# A nanobody against a CopC domain: design review

The starting design was a nanobody (VHH) modeled against a CopC domain-containing protein from Pseudomonadota.

Target sequence: MTIIARTIVAAAAIGLGLSSTAFAHAHLKTTVPAAESTVSTSPAELDLGFSEGLDVAFSRAALKGADGKLVETGKAALKAGDGRTLVVPLMAPLQPGYYTVDWQALSTDGHKTTGSYGFTFKP

Starting nanobody: QVQLVESGGGLVQPGGSLRLSCAASRSLPRDTIMGWYRQAPGKERESVASHEPGWHDYYADSVKGRFTISRDNAKNTVYLQMNSLKPEDTAVYYCTTLESDKDTLSWGQGTQVTVSS

Predicted starting complex, target first:
Amino acid sequence: MTIIARTIVAAAAIGLGLSSTAFAHAHLKTTVPAAESTVSTSPAELDLGFSEGLDVAFSRAALKGADGKLVETGKAALKAGDGRTLVVPLMAPLQPGYYTVDWQALSTDGHKTTGSYGFTFKP
Amino acid sequence: QVQLVESGGGLVQPGGSLRLSCAASRSLPRDTIMGWYRQAPGKERESVASHEPGWHDYYADSVKGRFTISRDNAKNTVYLQMNSLKPEDTAVYYCTTLESDKDTLSWGQGTQVTVSS
Repeated sequence: MTIIARTIVAAAAIGLGLSSTAFAHAHLKTTVPAAESTVSTSPAELDLGFSEGLDVAFSRAALKGADGKLVETGKAALKAGDGRTLVVPLMAPLQPGYYTVDWQALSTDGHKTTGSYGFTFKP
Repeated sequence: QVQLVESGGGLVQPGGSLRLSCAASRSLPRDTIMGWYRQAPGKERESVASHEPGWHDYYADSVKGRFTISRDNAKNTVYLQMNSLKPEDTAVYYCTTLESDKDTLSWGQGTQVTVSS
């Protein structure tokens, strides 16, 4: 969302705020499992928390095993009550090993970012 | 910058069907994500459906089972088949694309769909 209040003549502002054109990009802030961590229990889902709200229609995360092959997952969704967290359900327990998550996020103001992180499952 | 032109909107009675089309002004890479948004009067714009080759199609919960997105690469066209239309589907529908080498959506100008008896 762009909020335009740029110039405000302070007077016209009879309390007016500033106009600005702002472009926000979603940056990955948190993950579960945590990026670059080792977990001892197979996760039921991936949670990717971003710095701003996401448009789920253009946001996704792919899970790959160490061999680079895609691991089947459920559909990405936004966490209930939190439009900044992308949730990808896992349909089966993972095998032990290293995993990479490749993600794409479209912010609600229409900007795409991409990235990747890994984690290890070692029971 | 690609231009997107929607067509197929109109007035339809509840329970009816419409097929929206969106023609792109040039060939789009096959991995382009294509989608439809809508905006009803007084409401925020919302995503309706999207299609990415090799991925799950997205549908908003309010349209699942009634709407189908599809793509014809030879015609550089994306479609939204809308069945069992309800008054709450009344909105301006916008075609969008997100190419792999772009960081923003391209938007069409929109086509009006009105569902009213």

Numbering is sequential along each chain, and every edit is to the nanobody. All structures and binding effects here were computed, and none was tested experimentally.

The nanobody gathered I33, Y37, L98 and L105 around the target's F58, with framework residue Y37 also hydrogen-bonding to target D55. In CDR2, S50 hydrogen-bonded to the backbone of target A57, E52 formed a salt bridge with target R60, and W55, H56 and Y58 packed against nearby loop and strand residues. CDR3 ran alongside the target's H111 and K112, hydrogen-bonding to K112 through its backbone.

## Candidate 1

I33→A and L105→V shortened two side chains that lay against target F58, with L105 also touching target L106. Predicted binding was essentially unchanged, and the starting design remained the running best. Both smaller residues kept those contacts, though binder E52 no longer packed on target R60. This hydrophobic patch apparently tolerated some trimming.

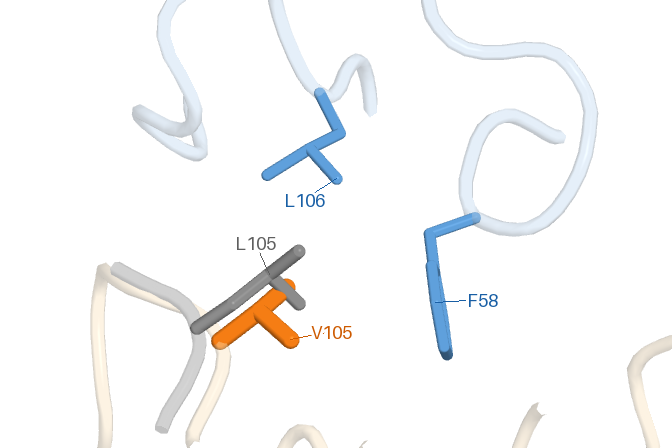
L105→V beside target F58 and L106, with the old side chain in gray, the new one in orange and target residues in blue. In every panel, a dashed line is a polar contact in that particular model; the description keeps to bonds found in a majority of the models.

## Candidate 2

I33→V trimmed a contact with target F58, while T96→L enlarged a residue that only grazed it. The pair was predicted to impair binding and was dropped. Both new residues packed on F58, V33 also reached target A57, and the pose shifted. Binder Y37 left F58 for target L106 and G110, S50 lost its hold on A57, and binder E44 came near the like-charged target D109. The lost hydrogen bond and the repulsion probably outweighed the added packing.

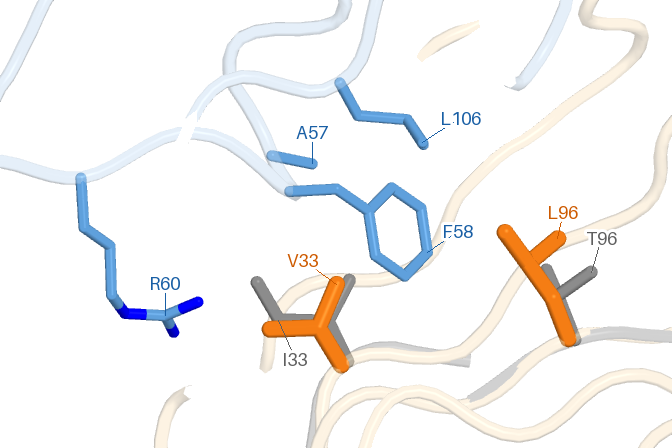
I33→V and T96→L near target A57, F58, R60 and L106, with the old binder laid onto the new pose.

## Candidate 3

H56→Q, S100→Q and L105→F were made together. H56 had rested on target K75, the S100 backbone had bonded to target K112, and L105 had packed on target F58 and L106. This candidate was predicted to bind far more weakly and was discarded. It could not be placed reliably on the target. Phenylalanine may have crowded F58, but either glutamine could also have contributed.

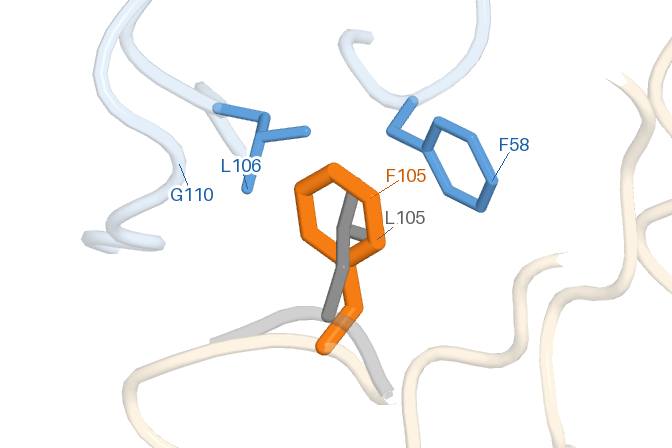
L105→F overlaid on the earlier pose, near target F58, L106 and G110.

## Candidate 4

W55→F, D57→E and Y58→W all fell in CDR2. W55 had covered target R60, A61 and A62, D57 had brushed target K75, and Y58 had lain against target V56 and A57. Together they were predicted to improve binding, giving a new running best. F55 kept R60 and A62 but not A61, the other two kept their predecessors' contacts, and binder E52 stopped packing on R60. The smaller ring may have suited this strand, though the contacts did not explain the gain.

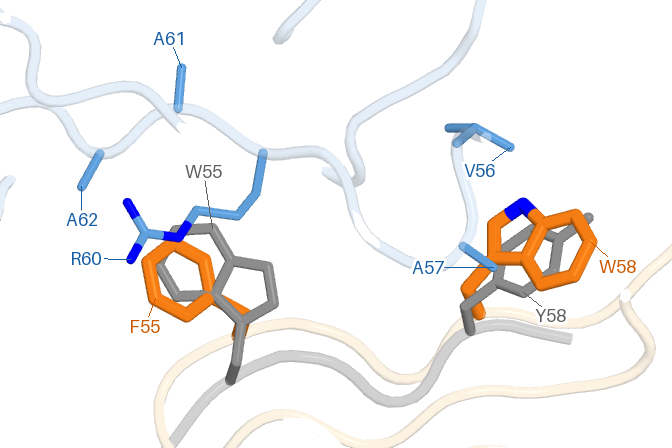
W55→F and Y58→W with target V56, A57, R60, A61 and A62.

## Candidate 5

F55→Y added a hydroxyl to the ring on target R60 and A62, and T104→S removed a methyl from the residue against target H111. The prediction hardly moved, so candidate 4 stayed the running best. Y55 kept R60, lost A62 and hydrogen-bonded to the backbone of target A76, while the binder's E57 backbone bonded to target K75. S104 left H111 and only skimmed target G110. New hydrogen bonds may have offset lost packing.

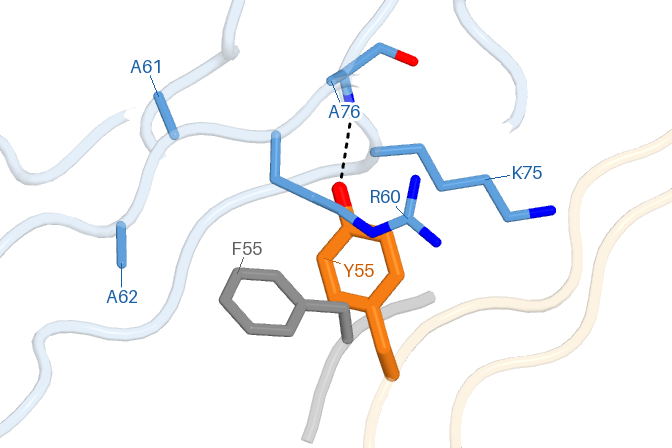
F55→Y among target R60, A61, A62, K75 and A76.

## Candidate 6

M34→I and E57→W altered residues with only marginal contact, to target F58 and K75 respectively. Binding was predicted to stay about the same, and neither edit was kept. The replacements were just as peripheral, which suggested that even a large ring at binder position 57 found little to engage.

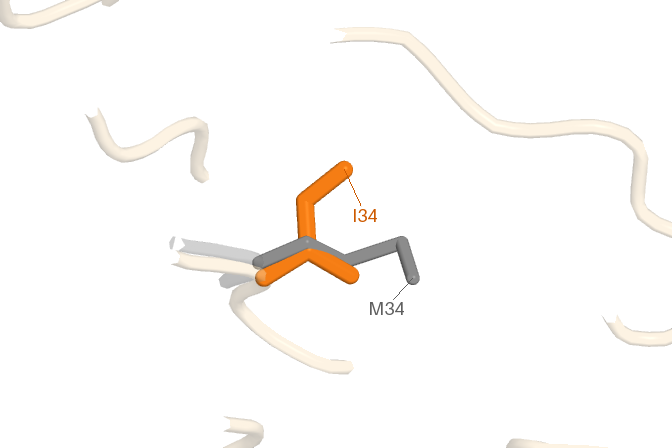
M34→I, with no target residue close enough to be drawn.

## Candidate 7

W58→Y restored the original residue against target V56 and A57. D103→V changed a CDR3 residue whose backbone paired with that of target K112. The result was predicted to bind more tightly and became the running best. Both positions kept the same contacts. Valine favors extended backbone conformations more than aspartate does and may have steadied the pairing, although its effect was not separated from the return to tyrosine.

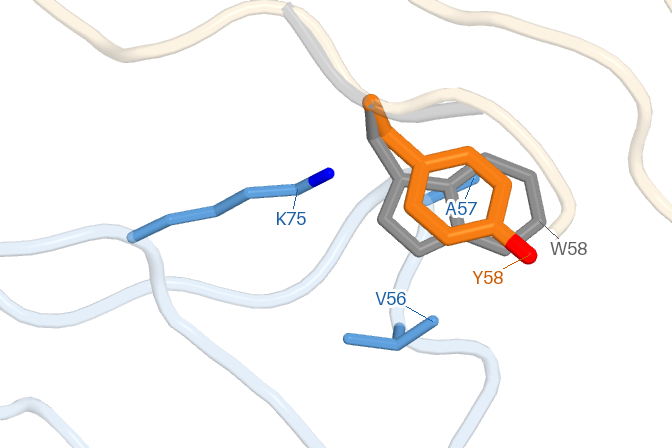
W58→Y beside target V56, A57 and K75.

## Candidate 8

M34→F, L98→F and S100→R introduced three large side chains. M34 had been at the fringe of target F58, L98 had packed on F58 and target K112, and S100 had bonded to K112 through its backbone. The edits were predicted to impair binding severely and were set aside. No dependable pose emerged. Crowding near F58 or a positive charge near K112 could each have been responsible.

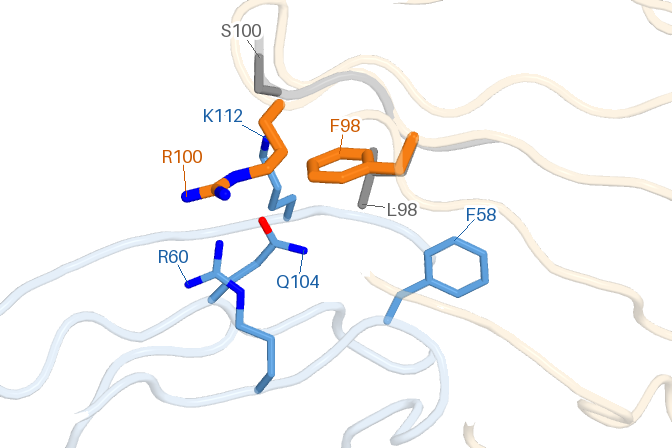
L98→F and S100→R overlaid on the earlier pose, near target F58, R60, Q104 and K112.

## Candidate 9

G35→M added a side chain where glycine had scarcely met target F58, and L105→G removed one that packed on F58 and target L106. Much weaker binding was predicted, leaving candidate 7 the running best. The model gave no trustworthy complex. Methionine may have filled space that F58 needed, while glycine at 105 would have given up hydrophobic contact and loosened CDR3.

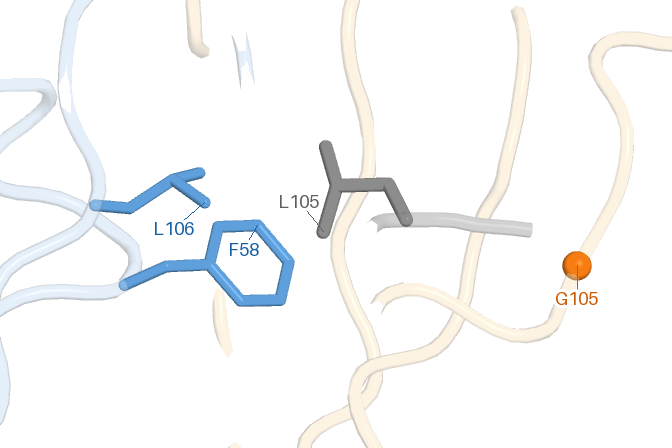
L105→G overlaid on the earlier pose, beside target F58 and L106.

## Candidate 10

S50→Y replaced the hydrogen-bond partner of the target's A57 backbone, E52→G removed the salt bridge to target R60, and T96→I enlarged a residue at the edge of target F58. The combination was predicted to bind far more weakly and was not carried forward. Its position on the target was uncertain. Giving up two polar contacts while adding bulk near F58 was a plausible cause.

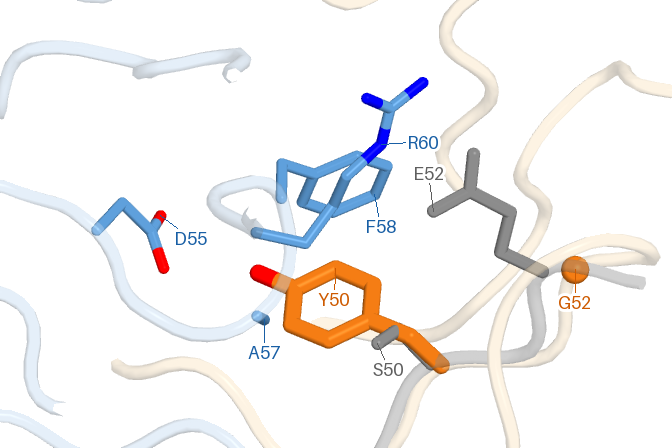
S50→Y and E52→G overlaid on the earlier pose, near target D55, A57, F58 and R60.

## Candidate 11

G35→Y put a ring at the glycine near target F58, E52→D shortened the partner of target R60, and Y58→K replaced the ring on target V56 and A57. These edits were predicted to impair binding greatly, and the running best stood. No convincing pose was found. Tyrosine may have obstructed F58, aspartate may have fallen short of R60, and lysine would have offered a poorer packing surface.

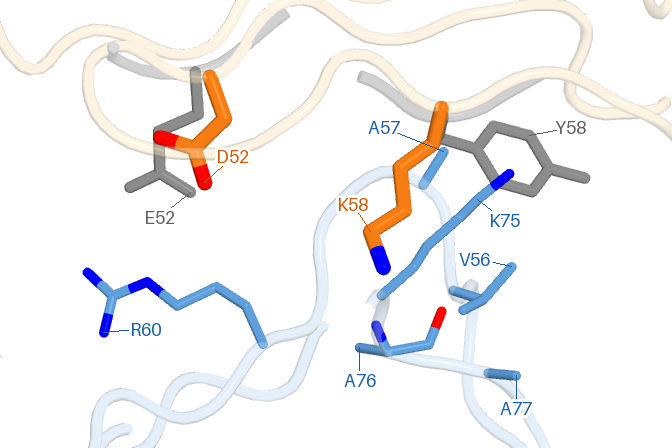
Y58→K and E52→D overlaid on the earlier pose, near target V56, A57, R60 and K75.

## Candidate 12

G35→R changed the same glycine near target F58, and V103→A trimmed the residue backbone-paired with target K112. Predicted binding fell sharply, and the pair was dropped. The nanobody again lacked a reliable placement. Methionine, tyrosine and arginine at binder position 35 differed in chemistry but shared bulk, suggesting too little room there, though each came with other edits.

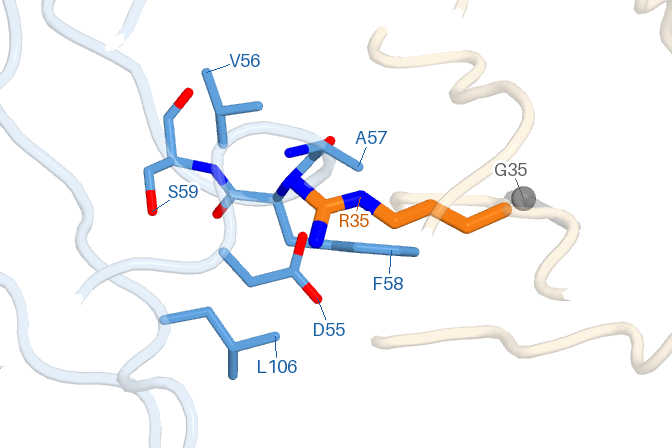
G35→R overlaid on the earlier pose, near target D55, A57, F58 and L106.

## Candidate 13

E57→D restored the original acid at the margin of target K75, and V103→T made the residue paired with target K112 more polar. No appreciable change in binding was predicted, so candidate 7 remained the running best. Both contacts persisted. Threonine shares valine's branched shape, which may have mattered more at 103 than hydrophobicity.

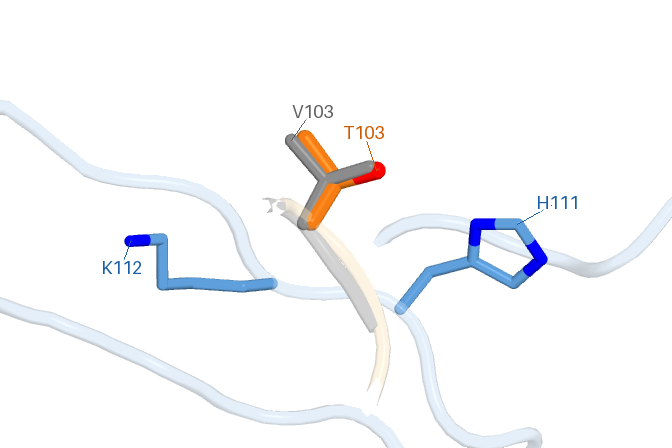
V103→T beside target H111 and K112.

## Candidate 14

I33→Q replaced a hydrophobic contact with target F58, and E52→Q neutralized the salt-bridge partner of target R60. The pair was predicted to improve binding and became the running best. Q33 still packed on F58 and added hydrogen bonds to target R60 and Q104. Q52 packed on F58 and R60 and hydrogen-bonded to R60 and the backbones of target A57 and S59. Glutamine can both donate and accept hydrogen bonds, and this network probably more than repaid the lost salt bridge.

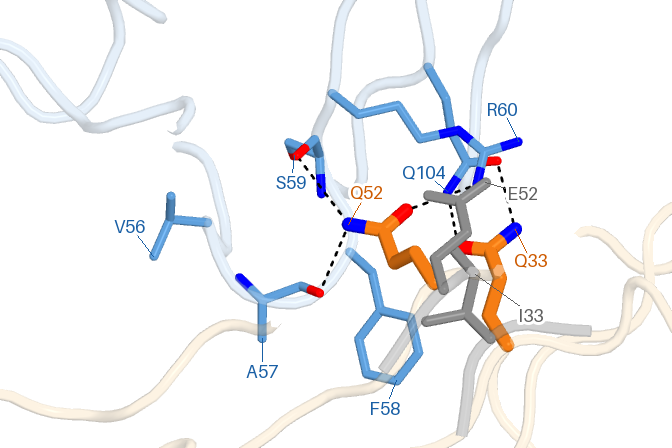
E52→Q and I33→Q with target A57, F58, S59, R60 and Q104.

## Candidate 15

M34→Y, H56→D and L105→Y came together. M34 had grazed target F58, and L105 had packed on F58 and target L106. By this stage H56 lay against target G74 and K75 and hydrogen-bonded to the backbone of target T73. The candidate was predicted to bind much more weakly and was discarded. Its docking was unresolved. Either tyrosine could have been too large, and aspartate may have failed to reproduce the histidine's contacts.

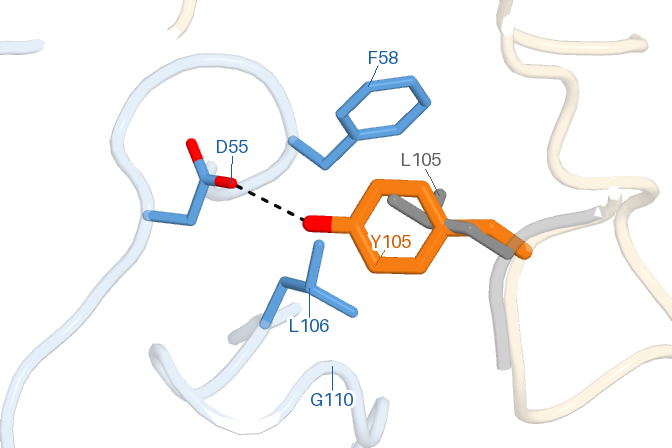
L105→Y near target D55, F58, L106 and G110.

## Candidate 16

F55→V removed the ring on target R60 and A62, S100→K added a charge where the backbone bonded to target K112, and L105→F enlarged the contact with target F58 and L106. A large loss of binding was predicted, and candidate 14 remained the running best. No credible pose was obtained. The result repeated a pattern seen with rings at 105 and long side chains at 100, without isolating either from the loss of F55.

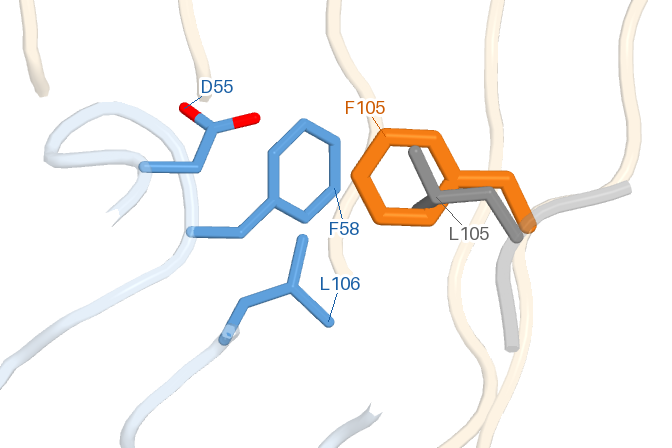
L105→F near target D55, F58 and L106.

## Candidate 17

S100→A trimmed the residue whose backbone bonded to target K112, and T104→F enlarged the one against target H111. Predicted binding held about level, and the edits were not kept. A100 retained the bond, as expected for a backbone contact. F104 packed on target G110 and H111, and binder V103 also reached H111. That extra contact may have been too exposed to contribute much.

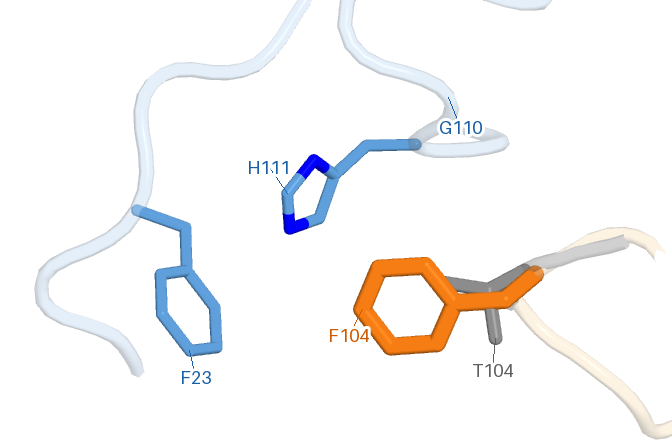
T104→F with target F23, G110 and H111.

## The final design

Candidate 14 was the best overall, with a confidently modeled interface, and was predicted to bind far more tightly than the start. It carried I33→Q, E52→Q, W55→F, D57→E and D103→V.

Final nanobody: QVQLVESGGGLVQPGGSLRLSCAASRSLPRDTQMGWYRQAPGKERESVASHQPGFHEYYADSVKGRFTISRDNAKNTVYLQMNSLKPEDTAVYYCTTLESDKVTLSWGQGTQVTVSS

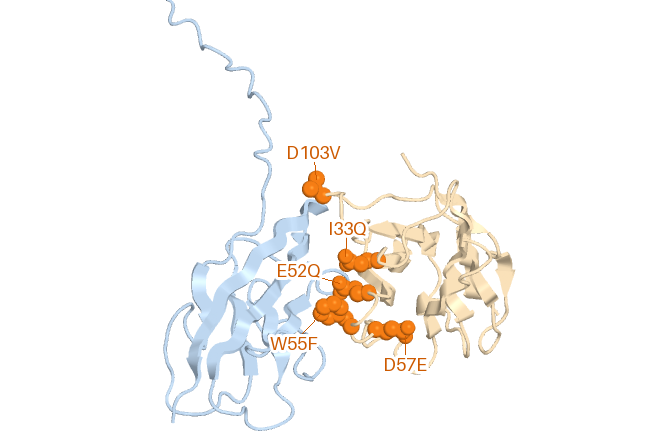
The final complex, with the target pale blue, the binder pale orange and side chains that differ from the start as orange spheres.

## What the predictions favored

Target F58 was the center of the interface, enclosed by binder Q33, Y37, S50, Q52, L98 and L105. The predictions favored glutamines at binder positions 33 and 52 as a pair, packing on that ring while hydrogen-bonding around it. Binder Y37 and S50 supplied further hydrogen bonds to target D55 and A57.

Elsewhere on the binder, the models favored aromatic rings at 55 and 58, with H56 retained against the target's T73–K75 loop. Because CDR3 held target K112 largely through its backbone, shape seemed to matter there: serine or alanine at 100, valine or threonine at 103, and leucine or valine at 105. Positions 57 and 104 accepted varied side chains with no clear gain.

The changes to avoid, all inferred from combined edits, were bulk at binder positions 35, 50 and 96, rings at 34 and 98, long side chains at 100, shortening at 52, and a ring or glycine at 105. Overall, the predictions favored leaving F58 room and satisfying the polar groups around it.